# Substitutions in a minibinder against a bacterial Hsp90 activator homologue

The target is a bacterial Activator of Hsp90 ATPase homologue 1/2-like C-terminal domain-containing protein.

Target sequence: MNPRSTIHTQFVIEREFPASPARTFRAWSNPEAKRRWFVCHDDMANTGYELDFRPGGNELNRVVTPAGTVHLFQARFFDVVPEQRIVYAYDMHVDERHLSISLATVEFEAGGAGTRMRFTEQVVFLDGYQDREERIRGTELGLDRLALLLHEPAAAH

Starting binder: MKYKVTVTFFIDNTPYRIVKKGNPDNKDGKLGLSKEEVKKVEEEAKSKSKDGKYDFISFSRREKLPE

Predicted complex (target, then binder):
């Protein structure tokens, strides 16, 4: 049993994507697109994904590892400015353990040869969980999958 | 002022990371890397692979370089 505690931190990640602000934003706002880059994990089984992309809407991602461990992401959107800004809060559970609560801000600008995206997160880690570098690494890996999605041409076969 | 830019190459599902210094006044490349610096990064990714192919290159900036 971990002692009760809180640890607050924050981080900012900026990315350049080769897609328009509209296409980049749609990768966040469209459930089919978001599911492709946000939900896919090696060796994990998704048992629930929901996205109601609007102020007051929710997002849920529930996955189960091969060991049977349940990871639960639950979010609520608070502010949406089309093609410009998303602000949401989310928490993370692993089985019964509540790991963290976060405020996330995503901003989009036309820039370079596409879109410049800034991801800002403030997080409180709970009761002995405090792996800031792992959180950042996990976020960067998800954004790499977003980059892969946006780098692929829309043309199919 | 310069920024620390992390460049990640994915080659056959294996990530390789390097750090470059970006200049925020440099607007015609990626995250403060000039077009020529981006081209050099692309050549490095090709040379790292056995057949000159890589999956993609991701450019990320997490914090400013210290003064």

Every structure and binding outcome here is predicted, and none has been measured.

## Step 1

We begin with p.Ser58Gln + p.Glu63Ala. Ser58, on the binder's third strand, hydrogen-bonds to target Arg15 and Asp144, while Glu63, in the following loop, has no lasting partner.

In our computational screen, the pair is predicted to strengthen binding, and it becomes the template for further substitutions. Gln58 rests against target Arg15 and Phe17 and hydrogen-bonds to the Glu16 backbone. Ala63 pairs backbones with target Val12, and binder Phe59 and Leu65 also gain contacts. The likely benefit is a longer pairing with the target's strand.

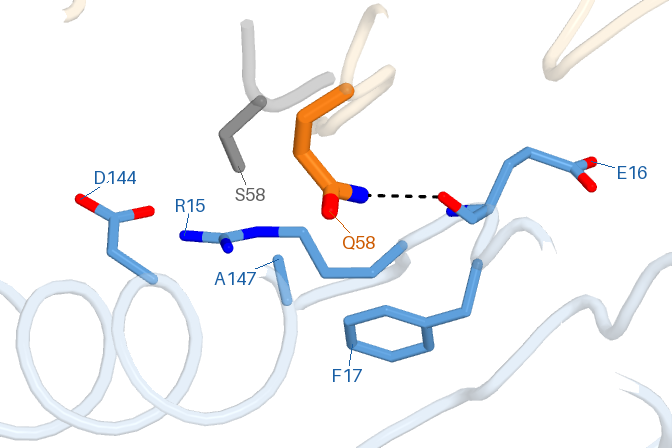
p.Ser58Gln beside target Arg15, Glu16, Phe17 and Asp144, with the old side chain gray, the new one orange and target residues blue. In every panel, a dashed line is a polar contact in that particular model; the text goes by what most predictions agree on, which may be fewer bonds.

## Step 2

Next comes p.Thr14Asp + p.Arg62Tyr. Thr14, on the second strand, makes no steady contact. Arg62, on the third, forms salt bridges with Glu133 and Glu140 on a target helix and leans on Ile136.

Owing to these substitutions, the modelled complex weakens. No reliable pose emerges, but neutral tyrosine cannot form those salt bridges, which may explain the loss.

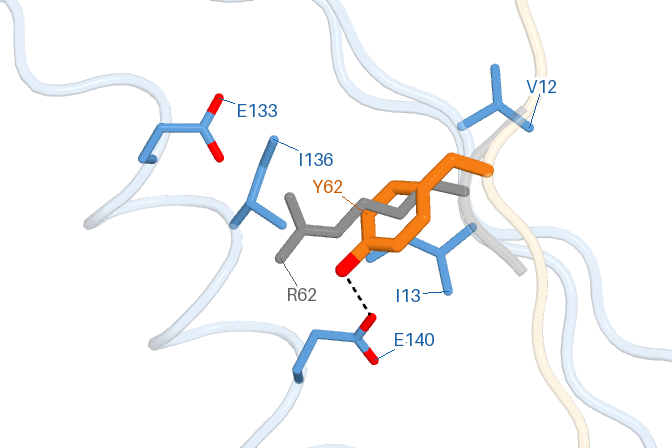
p.Arg62Tyr with target Glu133, Ile136 and Glu140.

## Step 3

p.Leu31Gln + p.Arg62Leu replaces the same arginine, along with a loop leucine that lies against target Glu14, Glu16 and Arg116.

There is reason to expect weaker binding, and the binder's placement is uncertain. Leucine at 62 could suit target Ile136 but offers the neighbouring glutamates no charge, while polar Gln31 may pack less well.

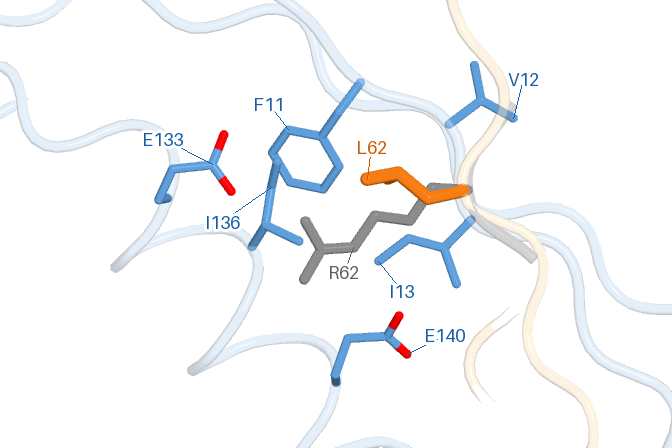
p.Arg62Leu among target Ile13, Glu133, Ile136 and Glu140.

## Step 4

In p.Lys30Phe + p.Arg61Lys, the outgoing loop lysine only grazes target Glu16. Arg61, on the third strand, holds target Glu14 through backbone pairing, packing and a salt bridge, close to the positive Arg116.

The screen predicts much weaker binding, with no dependable pose. Lysine preserves the charge at 61, so arginine's broader hydrogen-bonding tip may matter, or the bulky Phe30 may fit poorly.

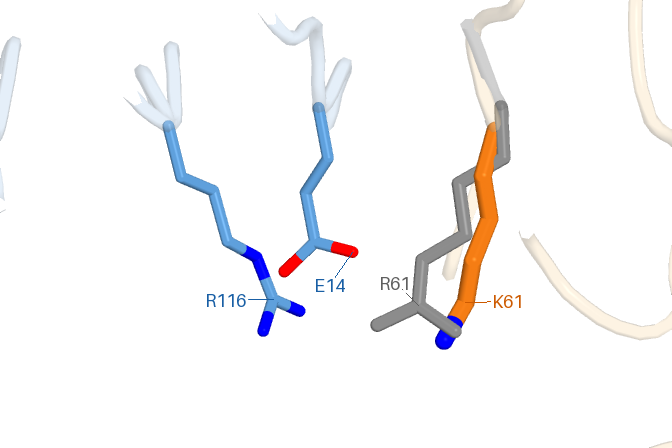
p.Arg61Lys near target Glu14 and Arg116.

## Step 5

p.Phe56His + p.Arg61Lys again alters the partner of target Glu14. Phe56, also on the third strand, sits against the target's helical Ala147, Leu148 and His151.

With this pair, the predicted complex weakens sharply and has no clear arrangement. Histidine is probably too polar for that largely hydrophobic patch, although Lys61 may share the blame.

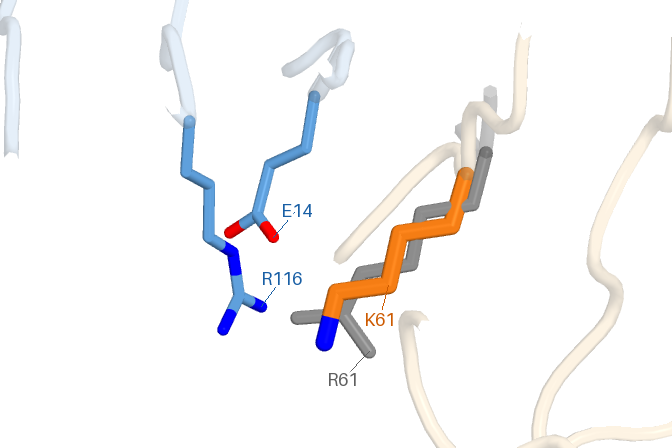
p.Arg61Lys with target Glu14 and Arg116.

## Step 6

Here we have p.Arg17Ile + p.Ala63Phe. Binder Arg17, on the second strand, forms a salt bridge with target Asp144, and Ala63 pairs with target Val12.

We can expect this to make binding weaker. The model cannot place the binder with confidence. Isoleucine gives up the salt bridge, and phenylalanine may crowd the paired backbones.

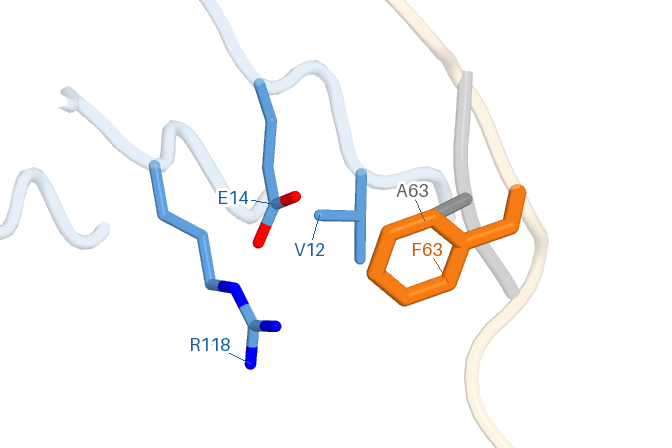
p.Ala63Phe beside target Val12, Glu14 and Arg118.

## Step 7

p.Thr14Lys + p.Lys30Ser replaces a threonine with no regular target contact and the lysine that brushes target Glu16.

In the screen, these substitutions are predicted to strengthen binding, and both enter the template. Lys14 still has no steady partner. Ser30 hydrogen-bonds to target Glu16, as does the backbone of binder Leu31, and binder Asn13 meets target Leu148, though binder Phe59 and Ser60 lose contacts. A short side chain may let the loop settle closer, while Lys14 could contribute indirectly.

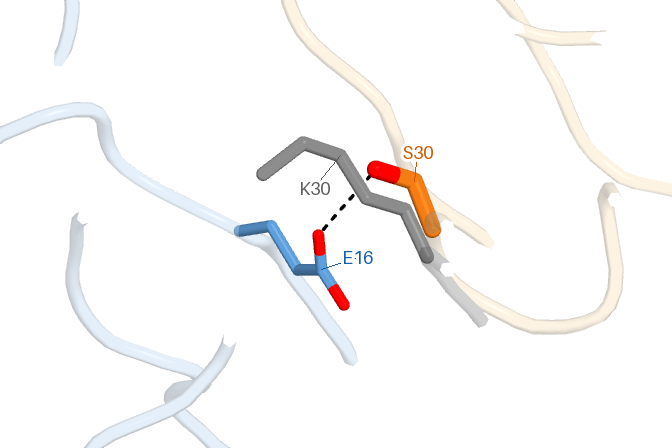
p.Lys30Ser next to target Glu16.

## Step 8

p.Gly29Ala + p.Leu65Val changes two loop positions. Gly29 skims target Glu16, and Leu65 covers Gln10, Val12 and Thr120 on the target's sheet.

As a result, the computed complex weakens. Ala29 touches target Gly112, and the bond from binder Ser30 to Glu16 disappears. Val65 contacts target Gln10, Phe11 and Val12 but misses Thr120. A disturbed loop or valine's shorter reach could be responsible.

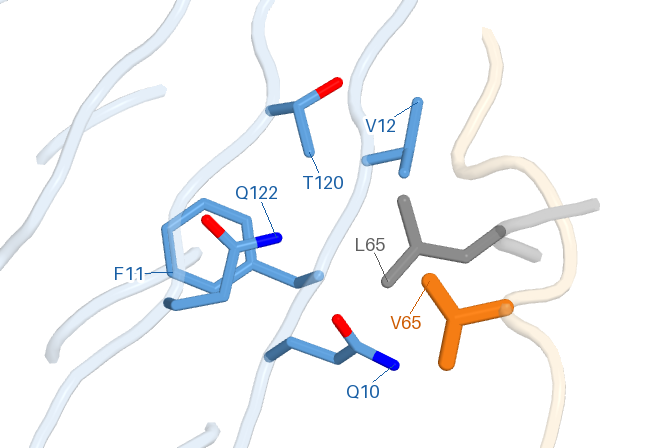
p.Leu65Val with target Gln10, Phe11, Val12 and Thr120.

## Step 9

With p.Arg61Lys + p.Ala63Val, we return to the residues that pair with target Glu14 and Val12, respectively.

There is reason to expect that this weakens binding. Yet Lys61 keeps the backbone pairing and salt bridge, and Val63 keeps its pairing while adding contact with Glu14. Binder Ser60 gains a bond to target Arg15, and Leu31 leaves target Arg116. These contacts do not readily explain the decline.

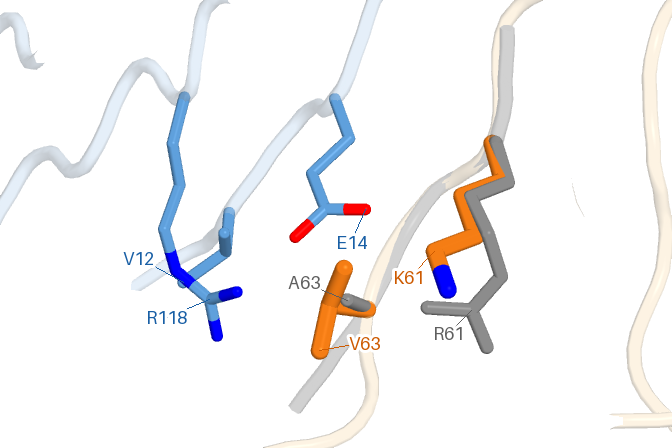
p.Arg61Lys + p.Ala63Val beside target Val12, Glu14 and Arg118.

## Step 10

p.Gln58Arg + p.Arg62Tyr alters the third strand twice. Gln58 nestles against target Arg15, Glu16 and Phe17, and Arg62 bridges target Glu133 and Glu140.

Our screen predicts a large loss of binding and yields no trustworthy pose. Arg58 would bring positive charge close to target Arg15, plausibly compounding the loss of the salt bridges at 62.

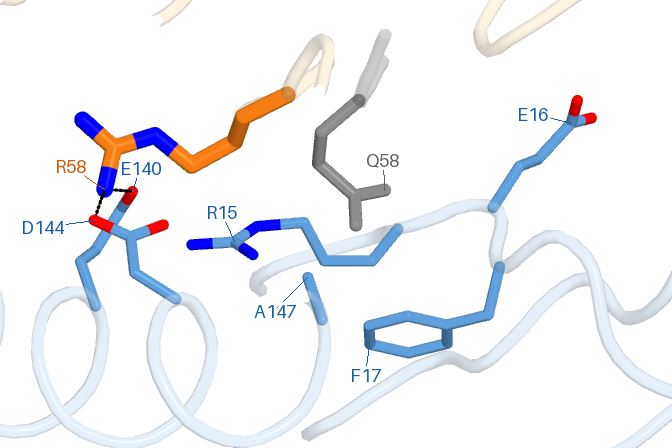
p.Gln58Arg among target Arg15, Glu16, Phe17 and Asp144.

## Step 11

In p.Ser30Arg + p.Ala63Glu, the outgoing serine hydrogen-bonds to target Glu16, and the alanine lies against target Val12.

Owing to the pair, the modelled complex weakens. Arg30 forms a salt bridge with Glu16, but the backbone of binder Leu31 lets go of it. Glu63 stays paired with Val12 while approaching target Glu14, and binder Arg61 nears target Arg116. Repulsion between like charges may outweigh the new bridge.

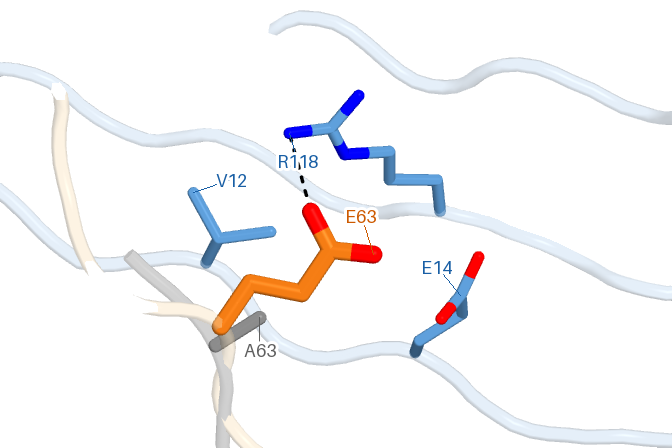
p.Ala63Glu near target Val12, Glu14 and Arg118.

## Step 12

p.Arg62Tyr + p.Ala63Glu replaces neighbours: the arginine that binds the target's acidic helix and the alanine paired with target Val12.

Binding can be expected to weaken. Tyr62 touches target Ile13 and hydrogen-bonds to Glu140, without the salt bridges. Glu63 bridges to target Arg118 but sits near Glu14 and loses its backbone pairing. Binder Leu31 and Phe59 also lose backbone bonds to target Glu16, suggesting that the pairing loosens at both ends.

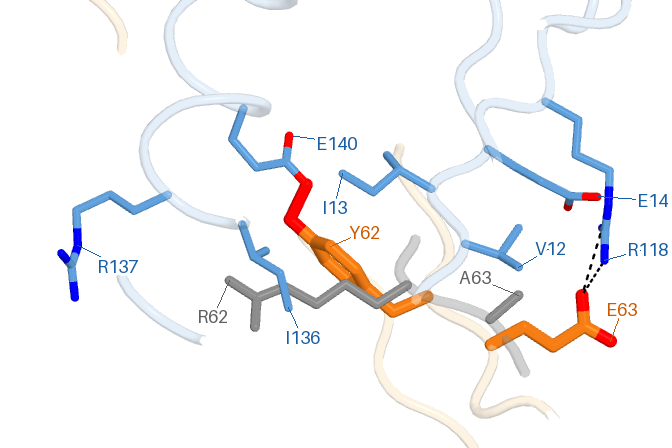
p.Arg62Tyr + p.Ala63Glu with target Val12, Ile13, Glu14, Arg118 and Glu140.

## Step 13

Now comes p.Ser30Lys + p.Arg61Ser. Ser30 bonds to target Glu16, and Arg61 packs against target Glu14 and balances its charge.

Computationally, the pair is predicted to weaken binding greatly, leaving the pose unresolved. Earlier templates docked with Lys30, so suspicion falls mainly on Ser61, which is short and cannot form the salt bridge.

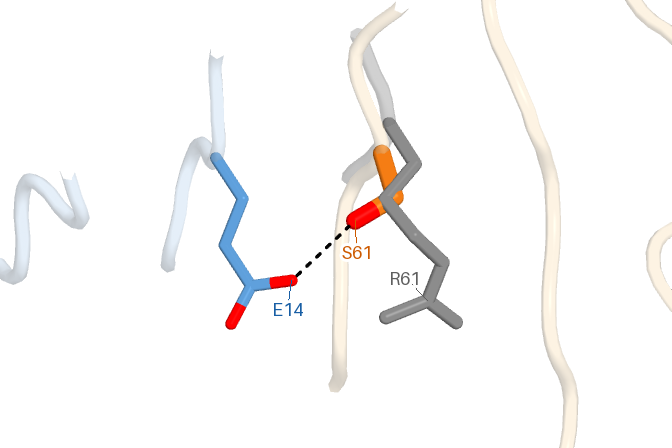
p.Arg61Ser beside target Glu14.

## Step 14

p.Ser30Arg + p.Leu65Glu replaces the serine at target Glu16 and the leucine covering target Gln10, Val12 and Thr120.

With these substitutions, the predicted complex weakens. Arg30 again bridges to Glu16 while binder Leu31 loses its backbone bond. Glu65 leaves the sheet for a salt bridge with target Arg132. The new charge pairs apparently fail to repay the lost packing and hydrogen bonding.

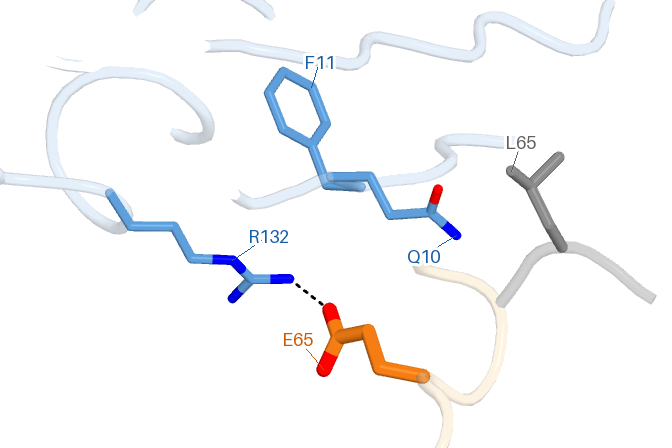
p.Leu65Glu with target Gln10, Phe11 and Arg132, the old binder overlaid on the new pose.

## Step 15

p.Asp55Glu + p.Leu65Tyr acts at opposite ends of the third strand. The Asp55 backbone hydrogen-bonds to target His151, and Leu65 rests on target Gln10, Val12 and Thr120.

There is reason to expect much stronger binding, and this becomes the template. Glu55 both bonds to and packs against His151. Tyr65 keeps leucine's partners and adds packing and a hydrogen bond with target Gln122. Binder Phe56 now meets target Pro18, and Ile57 meets Ala147 and His151, while binder Phe10 and Asn13 lose helix contacts. Longer side chains probably secure both ends, though their separate contributions are unknown.

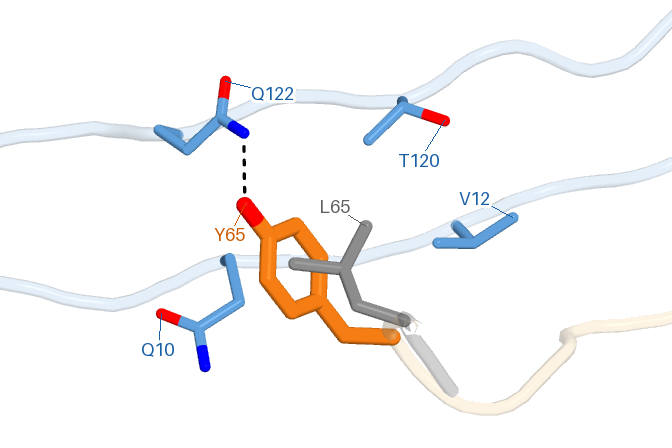
p.Leu65Tyr against target Gln10, Val12, Thr120 and Gln122.

## Step 16

Next is p.Phe10Val + p.Ser30Ala. Binder Phe10, on the first strand, now only brushes target Leu148, and Ser30 bonds to target Glu16.

Our screen predicts roughly unchanged binding, so the template stays. Val10 has no lasting contact, Ala30 grazes target Glu16 and Arg116, and binder Arg17 loses its bridge to target Asp144. These interactions seem dispensable here, and smallness at 30 may matter more than the hydroxyl.

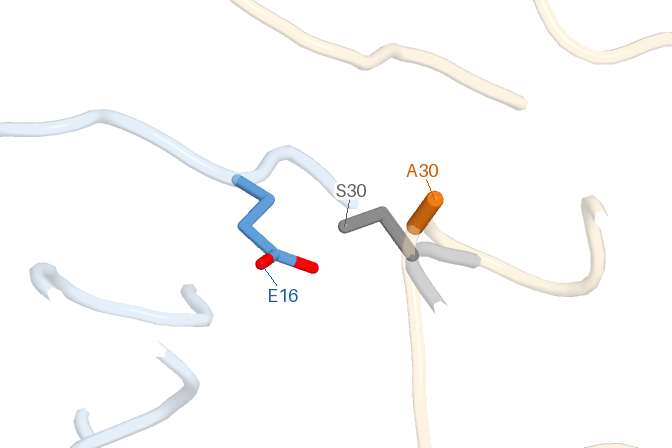
p.Ser30Ala next to target Glu16.

## Step 17

In p.Phe59Tyr + p.Arg62Tyr, the outgoing phenylalanine packs and pairs backbones with target Glu16, and the arginine engages target Glu133, Ile136 and Glu140.

Owing to these substitutions, the modelled complex weakens substantially. Tyr59 preserves its contacts, but Tyr62 keeps only Ile136. Further along, binder Tyr65 loses target Thr120 and its bond to Gln122. The missing salt bridges are the likelier cause, perhaps unsettling the binder's tail.

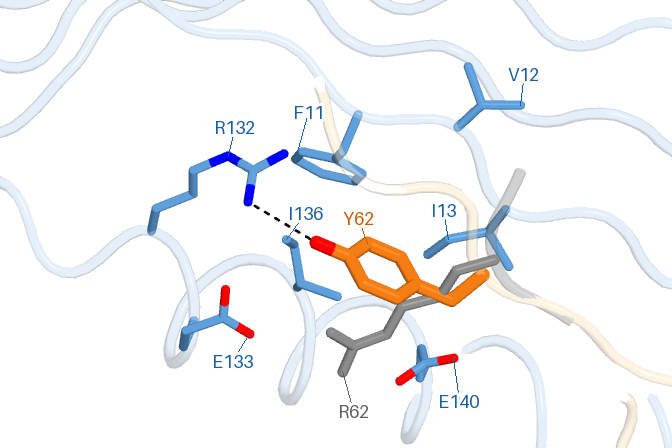
p.Arg62Tyr with target Glu133, Ile136 and Glu140.

## Step 18

p.Glu55Asp + p.Ile57Glu targets the start of the third strand, where Glu55 holds target His151 and Ile57 lies against target Ala147, Leu148 and His151.

We can expect far weaker binding, with no convincing pose. Earlier templates accommodated Asp55, so the larger cost probably comes from placing charged Glu57 against a hydrophobic patch.

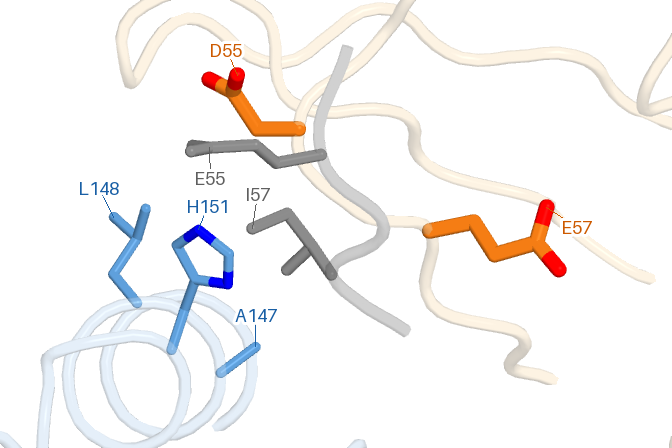
p.Glu55Asp + p.Ile57Glu near target Ala147, Leu148 and His151.

## Step 19

p.Leu31Ala + p.Ala63Ser changes the leucine spanning target Glu14, Arg15 and Glu16 and the alanine touching target Val12 and Glu14.

In our computational screen, the pair is predicted to weaken binding. Ser63 remains paired with Val12 and hydrogen-bonds to Glu14, but Ala31 scarcely reaches Glu16. Binder Ser30 loses its bond there, and Tyr65 loses packing with target Gln122. Leucine's bulk probably helps seat the loop.

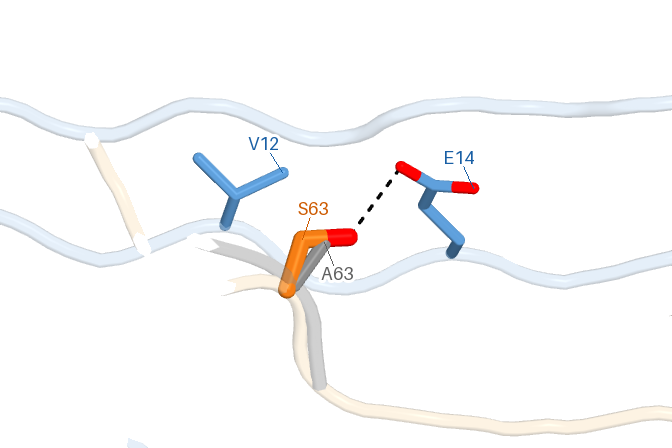
p.Ala63Ser beside target Val12 and Glu14.

## The resulting design

The best design is the template from step 15, carrying p.Thr14Lys + p.Lys30Ser + p.Asp55Glu + p.Ser58Gln + p.Glu63Ala + p.Leu65Tyr. It has a confidently modelled interface and is predicted to bind much more strongly than the starting binder.

Final binder: MKYKVTVTFFIDNKPYRIVKKGNPDNKDGSLGLSKEEVKKVEEEAKSKSKDGKYEFIQFSRRAKYPE

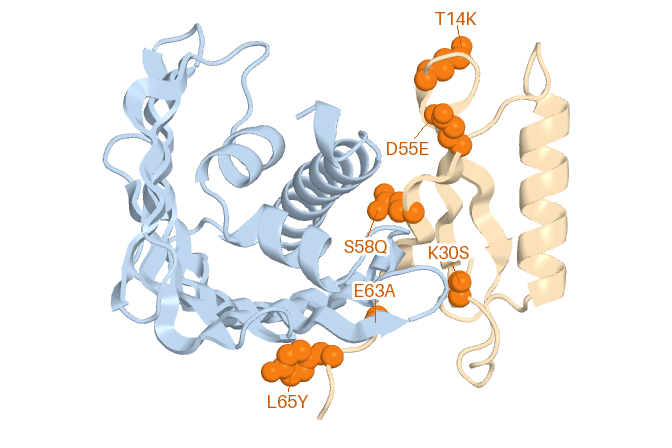
The whole final complex, with the target pale blue, the binder pale orange and side chains that differ from the start as orange spheres.

## What this target wants

The predictions favor a binder strand running along the target's own, with binder Phe59, Arg61 and Ala63 pairing backbones with target Glu16, Glu14 and Val12. They favor arginine at 61 for target Glu14 and at 62 for target Glu133 and Glu140. Every replacement of either arginine accompanies weaker predicted binding, although always alongside another substitution.

At one end, the models prefer binder Glu55 at target His151, hydrophobic Ile57 against Ala147 and Leu148, and neutral Gln58 beside Arg15. At the other, they prefer small Ala63 and a Tyr65 that covers the sheet and reaches target Gln122. The supporting binder loop does best with a small residue at 30 and leucine at 31.

The predictions argue against charge at binder positions 57 and 58, bulk or acid at 63, a short or acidic side chain at 65, and new salt bridges bought at the expense of packing or backbone hydrogen bonds.